Side-chain recognition between a nanobody and a glutaredoxin family protein

The target was a glutaredoxin family protein from Pseudomonadota: MSFSTDAPELTLYLRRWCHLCDDLLEQLRPMIAPLGVEVREIDIDEHPEFEASYGEHIPVLCVGERELCRHRLDPRAVQAYLLESRA

The starting nanobody, numbered sequentially along its chain, was: QWQLVESGGGLVQAGGSLRLSCTASGFTVSDLWVGWYRQTAGNEREWVAFILDNGRINYADSVEGRFTISRDNAKNTVYLQMNSLKPEDTAVYYCAALYFDLDLGRVHQYWGQGTPVTVSS

Predicted starting complex, target first:
Amino acid sequence: MSFSTDAPELTLYLRRWCHLCDDLLEQLRPMIAPLGVEVREIDIDEHPEFEASYGEHIPVLCVGERELCRHRLDPRAVQAYLLESRA
Amino acid sequence: QWQLVESGGGLVQAGGSLRLSCTASGFTVSDLWVGWYRQTAGNEREWVAFILDNGRINYADSVEGRFTISRDNAKNTVYLQMNSLKPEDTAVYYCAALYFDLDLGRVHQYWGQGTPVTVSS
């Protein structure tokens, strides 16, 4: 048995029925698709360990533990990360 | 006002080649991320290849080694050279451009009308 080495590069902490979360994803997808970048969606209602860190701040977009933006997409921050990480 | 116009699609035998063109008007192709998506009936559009504004190029795994994207800034045109075509490459190919409106915090997509490609076995 082998584990995938293609773990998603980005993580989006969200809740279901969240309009800001849906909007952030809609804006994010066209930025990441041409680079083959994936985003893991974590529903914090299913993951209580994240409630203290993210519950009042969702949606929160991260690379590992580094926050790129919250509430709304910051295309400047995301673009800068994507281009620098692929330099 | 902003337009993308694709051309070069058609019918080709498996193993053959086609070159798609995408000519832009209203904006400069080297200022944006410009590339190609494709769509088969009943499915969402799938990205194929992109040139970023800094000149870096990315390909989908399914086409890498067979397709080549290029940009001719003098003609404001992006090309997709498709070699070693397979029946599964059959799709409508769309040129797309991404504009990042950093003041408004929005990402805008612009699409051409599409050019059909059919690869027969």

All structures and binding outcomes described here were predicted by computation, not measured.

The first candidate carried R56N/G105E. Binder R56, in CDR2, lay against target R86 and hydrogen-bonded to its backbone, while G105, in CDR3, only grazed target Q27, L73 and P75. Introduced into the starting design, the pair produced essentially no change in predicted binding and was not kept. N56 retained the hydrogen bond without the packing, and E105 engaged the target no more than glycine had. Unless the edits offset each other, the long arginine side chain was probably contributing little.

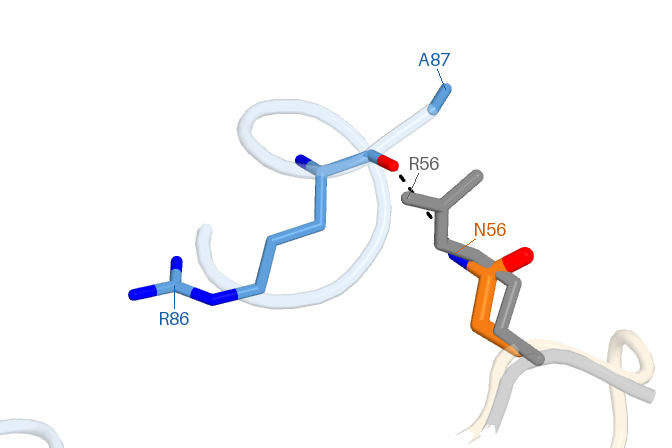
R56N is shown near target R86 and A87, with the old side chain gray, the new one orange and target residues blue. Throughout, dashed lines are the polar contacts of just the one model drawn; a bond that most other predictions lack is treated as absent in the text.

R56Y replaced the same arginine, with its packing and hydrogen bond to target R86. With tyrosine there, affinity was predicted to rise, and this became the best design so far. Y56 gave up the hydrogen bond but rested against both L35 and R86 of the target. Nearby, binder L52 and N54 gained contact with target L83, and binder N58 bonded to the backbone of target P34. The broad ring probably covered this nonpolar patch better and helped seat the rest of CDR2.

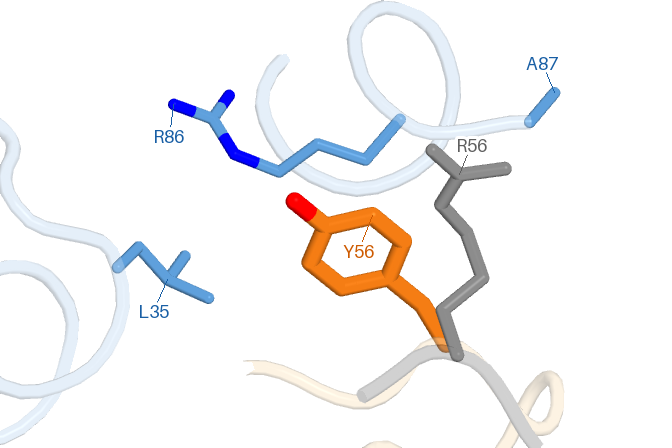
R56Y is shown with target L35, R86 and A87.

L102Y changed a CDR3 leucine that leaned on target P75 and R76. Relative to the best design so far, it raised predicted affinity and was carried forward. Y102 preserved both contacts and added a hydrogen bond to target Q79. Tyrosine seemed to suit the site because it offered a flat surface for packing together with a hydroxyl for the neighboring amide.

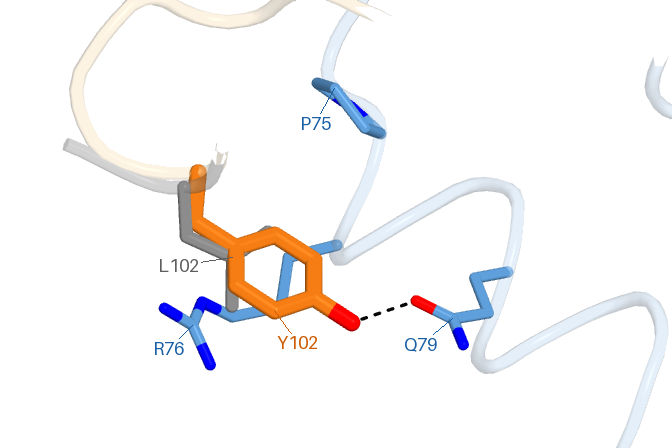
L102Y is shown with target P75, R76 and Q79.

F50Y added a hydroxyl to the CDR2 ring that sat against target P34. Under this edit, predicted affinity went down sharply, and F50 was retained. The binder could no longer be placed reliably on the target, so there were no new contacts to interpret. One possibility was that the hydroxyl entered a space with neither room nor a hydrogen-bonding partner for it.

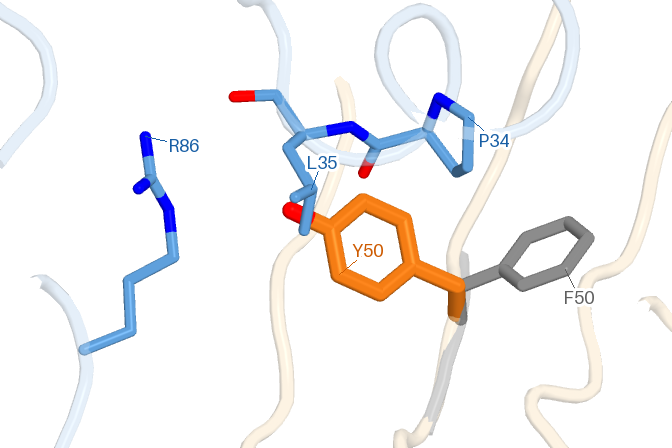
F50Y is overlaid on the earlier design's pose, with target P34, L35 and R86.

L104R/G105D altered adjacent CDR3 residues. The backbone of L104 hydrogen-bonded to target R72, and G105 lightly brushed target L73 and P75. The pair appeared to improve modelled binding, and both edits joined the best design so far. R104 made no lasting contact, whereas D105 pressed against target P75 despite lying near the like charge of target D74. Binder V107 also gained contact with target L73, and binder Q109 with target P30. Better seating of the loop may have outweighed the repulsion, but neither edit could be credited alone.

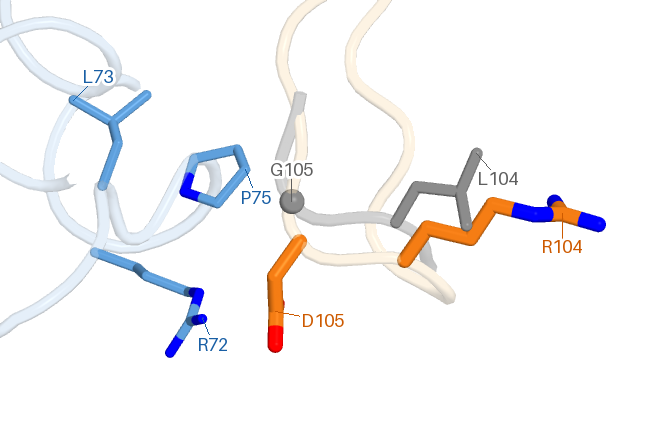
L104R/G105D is shown with target R72, L73 and P75.

F100R put a charged side chain in place of the CDR3 ring that covered target M31 and Q79. Introduced into the best design so far, it produced a large loss in predicted binding and was dropped. R100 touched target P75 and hydrogen-bonded to Q79, but left M31. Binder W33 lost target L82 and L83, and binder N54 lost its bond to target R86. New CDR3 packing on target Q27 evidently could not make up for the disturbed hydrophobic cluster.

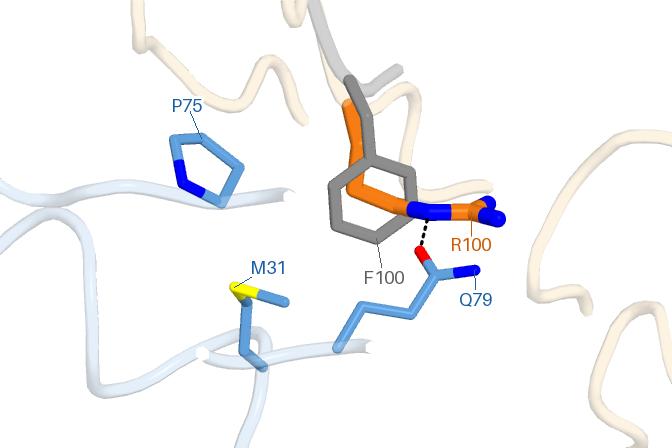
F100R is shown with target M31, P75 and Q79.

N54Y/F100T replaced that phenylalanine again, along with the CDR2 asparagine that touched target L83 and bonded to the backbone of R86. With both edits in the binder, affinity was expected to fall steeply, and neither was kept. The binder shifted on the target, with Y54 touching only L83 and T100 only P75. Binder W33, L52 and D53 lost their respective contacts with target L82, L83 and Q79. Removal of the ring from target M31 was a plausible cause, as with F100R, though N54Y may have contributed.

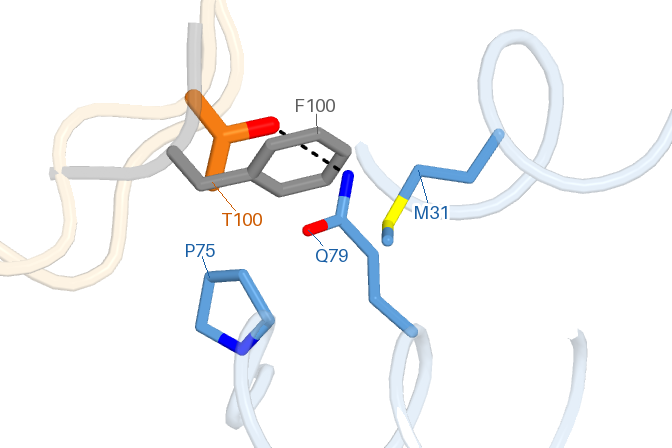
F100T is shown with target M31, P75 and Q79.

L52K changed a CDR2 leucine nestled against target L35 and L83. Against the best design so far, it greatly lowered predicted affinity, so leucine stayed. K52 scarcely reached target L83, and binder W33 lost its hold on target L35, L82 and L83. A charged amine is costly to bury among leucines, which probably explained why the disruption spread beyond the edited position.

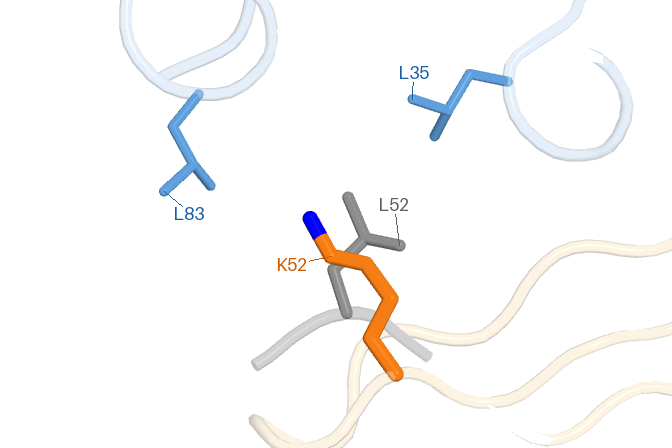
L52K is shown with target L35 and L83.

V34I enlarged a CDR1 residue that had no consistent contact with the target. Under this edit, computed affinity held about steady, and valine was retained. I34 made no consistent contact either, so the extra carbon was presumably accommodated away from the binding surface.

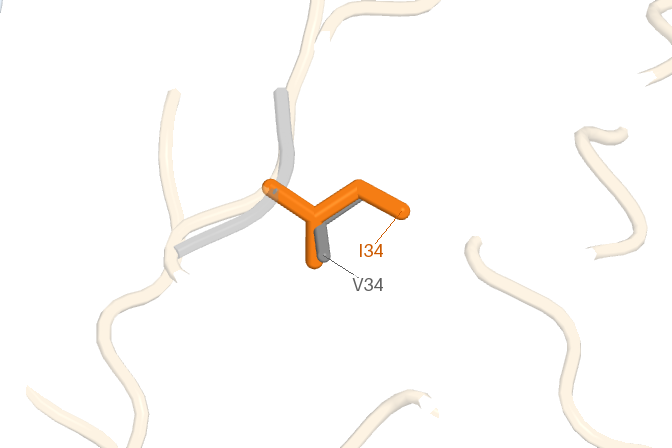
V34I is shown with no target residue near enough to be drawn.

D105R reversed the charge of the binder residue that rested on target P75, close to D74. It appeared to have little effect on predicted binding and was not adopted. R105 still lay against target P75 and bonded to the backbone of target R72. The backbone of binder R104 also bonded to R72, and binder F100 reached P75, while framework W47 lost target A33. Since removing the repulsion brought no net benefit, charge seemed to matter little at this position.

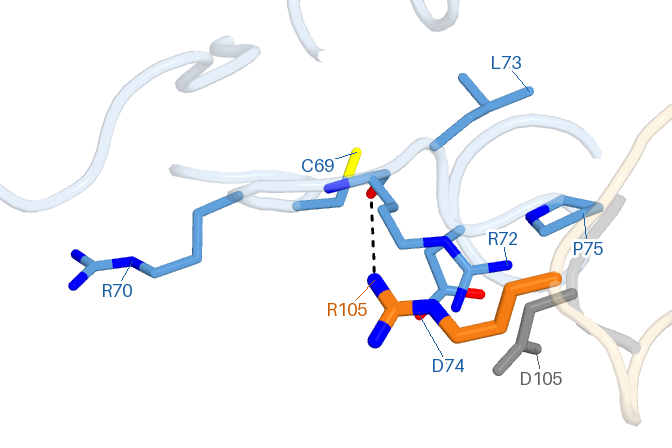
D105R is shown with target C69, R70, R72, L73, D74 and P75.

V107R replaced a CDR3 valine whose side chain met target L73 and P75 and whose backbone hydrogen-bonded to target Q27. Placed in the best design so far, it produced a severe loss in predicted binding and was discarded. No dependable bound arrangement emerged. The backbone bond held this position close to the target, so a long, charged side chain may have had nowhere to go.

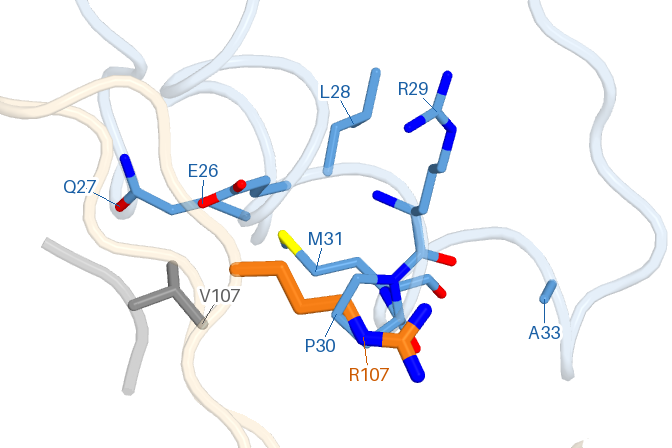
V107R is overlaid on the earlier design's pose, with target residues including Q27, P30 and M31.

Y102S/V107H changed the same valine together with the binder tyrosine that contacted target P75, R76 and Q79. For a binder carrying both, affinity was predicted to fall a long way, and the pair was set aside. The position of the binder was too uncertain for contacts to be assigned. Serine would lack the reach of tyrosine, and histidine might crowd the valine site, but their effects could not be separated.

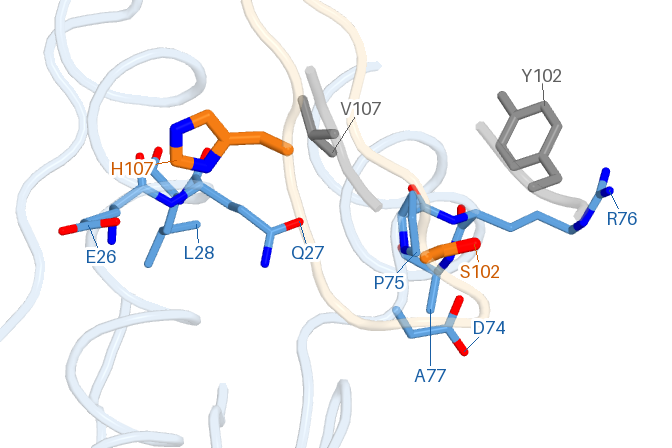
Y102S/V107H is overlaid on the earlier design's pose, with target residues including Q27, P75 and R76.

D53R/Y56P altered two CDR2 residues: D53 hydrogen-bonded to target Q79, and Y56 lay across target L35 and R86. With the best design so far as the baseline, the pair lowered modelled affinity drastically and was not kept. R53 barely reached target Q79, and P56 only skimmed L83. Binder W33 gained a bond to target Q79, but binder W47, N54 and V107 lost contacts with target A33, R86 and L73, respectively. Proline removed the aromatic surface and may have distorted the loop, although the charge reversal could also have been responsible.

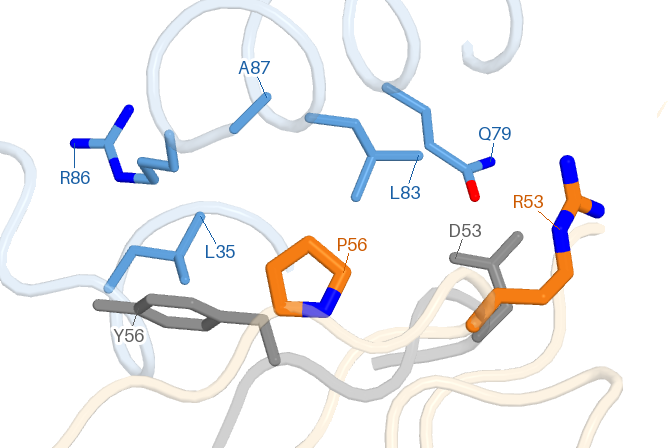
D53R/Y56P is shown with target L35, Q79, L83, R86 and A87.

N58F replaced the CDR2 amide that hydrogen-bonded to the backbone of target P34. Under this edit, predicted affinity went down, and asparagine stayed. F58 lay against target P34 and L35 but could not form the bond. Binder L52 lost target L35 and L83, and binder W33 lost L82. The ring seemed to gain its contacts at the expense of its neighbors.

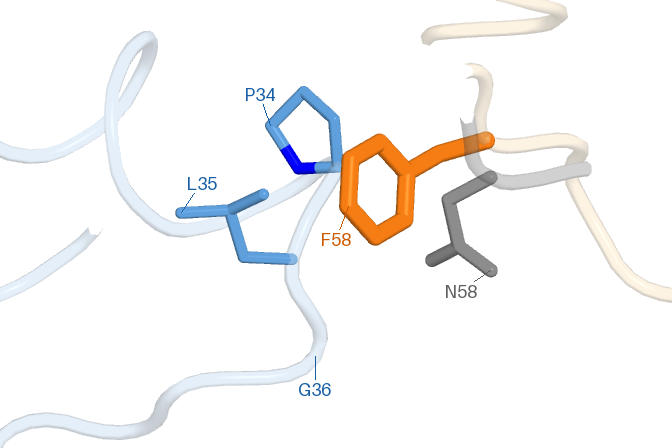
N58F is shown with target P34, L35 and G36.

N54I exchanged the binder asparagine that touched target L83 and bonded to the backbone of R86. The edit appeared to leave computed binding about the same and was not carried forward. I54 lost the hydrogen bond but spread over target L83, R86 and A87. Here, wider packing probably compensated for the polar contact.

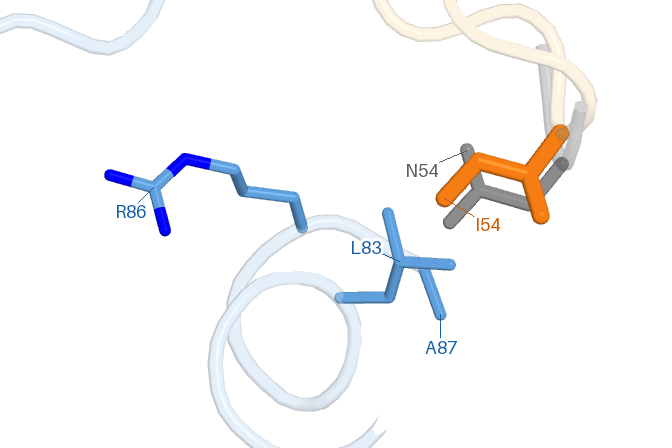
N54I is shown with target L83, R86 and A87.

Y102E put an acid in place of the binder ring that rested on target P75 and R76 and bonded to Q79. Introduced into the best design so far, it produced a loss in predicted binding, so tyrosine remained. E102 kept contact with target R76 and formed a salt bridge to it, but gave up P75 and Q79. Binder D105 also lost its contact with target P75. An ion pair competing with water was apparently worth less than the packing and hydrogen bond it displaced.

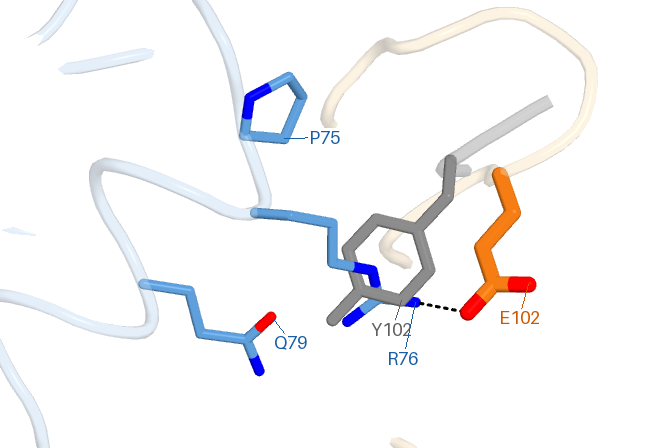
Y102E is shown with target P75, R76 and Q79.

F50W/L98I enlarged the binder ring on target P34 and reshaped a CDR3 leucine that spanned target P30 and M31. With these edits, affinity was expected to fall, and neither was retained. W50 still met target P34, but I98 reached only P30, and framework W47 lost target A33 and P34. The larger ring may have displaced W47, while the earlier branching of isoleucine may have cost the M31 contact. Neither edit was tested alone.

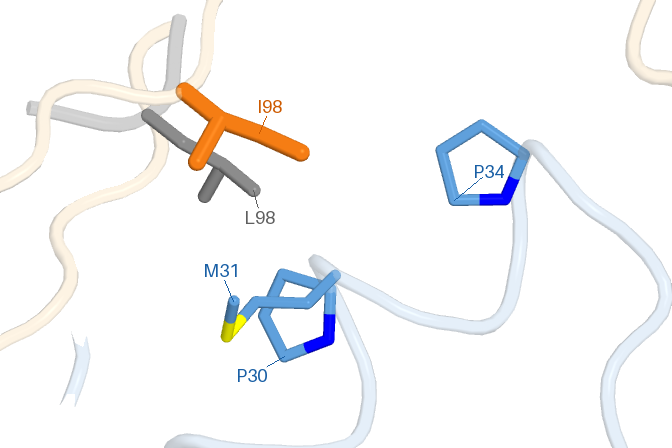
L98I is shown with target P30, M31 and P34.

Y102L restored the original leucine in place of the tyrosine that engaged target P75, R76 and Q79. Compared with the best design so far, it lowered predicted affinity and was rejected. L102 kept the packing on target P75 and R76 but lacked the bond to Q79, while binder R106 gained contact with target Q27. This mirrored L102Y and suggested that the hydrogen bond still mattered after the neighboring loop residues had changed.

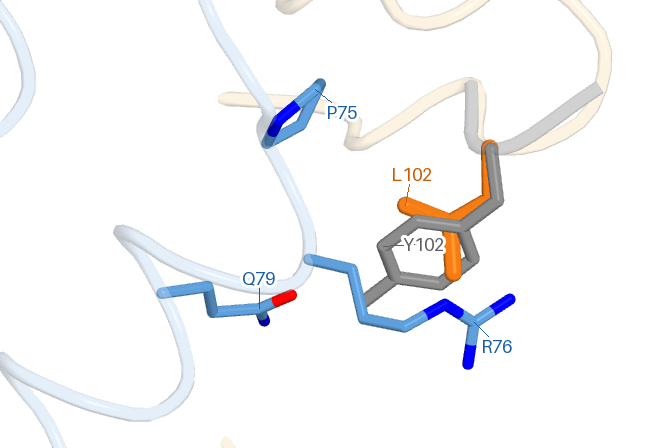
Y102L is shown with target P75, R76 and Q79.

The best design overall carried R56Y/L102Y/L104R/G105D. It was predicted to bind far better than the starting nanobody, and its interface was modelled with confidence. Its sequence was: QWQLVESGGGLVQAGGSLRLSCTASGFTVSDLWVGWYRQTAGNEREWVAFILDNGYINYADSVEGRFTISRDNAKNTVYLQMNSLKPEDTAVYYCAALYFDYDRDRVHQYWGQGTPVTVSS

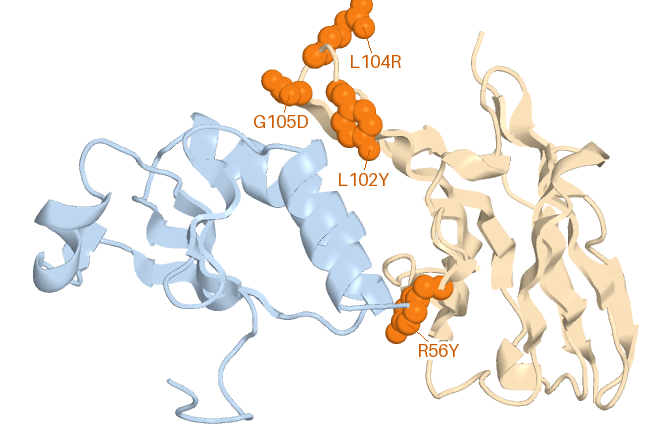
The final complex is shown with the target pale blue, the binder pale orange and the side chains that differ from the start as orange spheres.

Taken together, the predictions favored a hydrophobic binder surface over the target's helical residues P30, M31, A33, P34, L35, L82 and L83. Aromatic W33, W47, F50 and F100 supplied it, along with leucines at 52 and 98, and tyrosine at 56 extended it across target L35 and R86. Binder position 102 did best with tyrosine, which both covered target P75 and R76 and bonded to Q79, and position 107 with a compact valine against target L73 and P75. Polar contacts accompanied this packing, from binder D53 to target Q79, binder N58 to the backbone of target P34, and binder R106 to target D23. Binder position 54 accepted asparagine or isoleucine, and 105 accepted either charge.

The predictions disfavored positive charge at binder positions 52, 100 and 107, a hydroxyl on the ring at 50, and a bulky ring at 58. They also weighed against trading the tyrosine at 102 for a salt bridge. New contacts tended to help only when the surrounding hydrophobic packing stayed intact.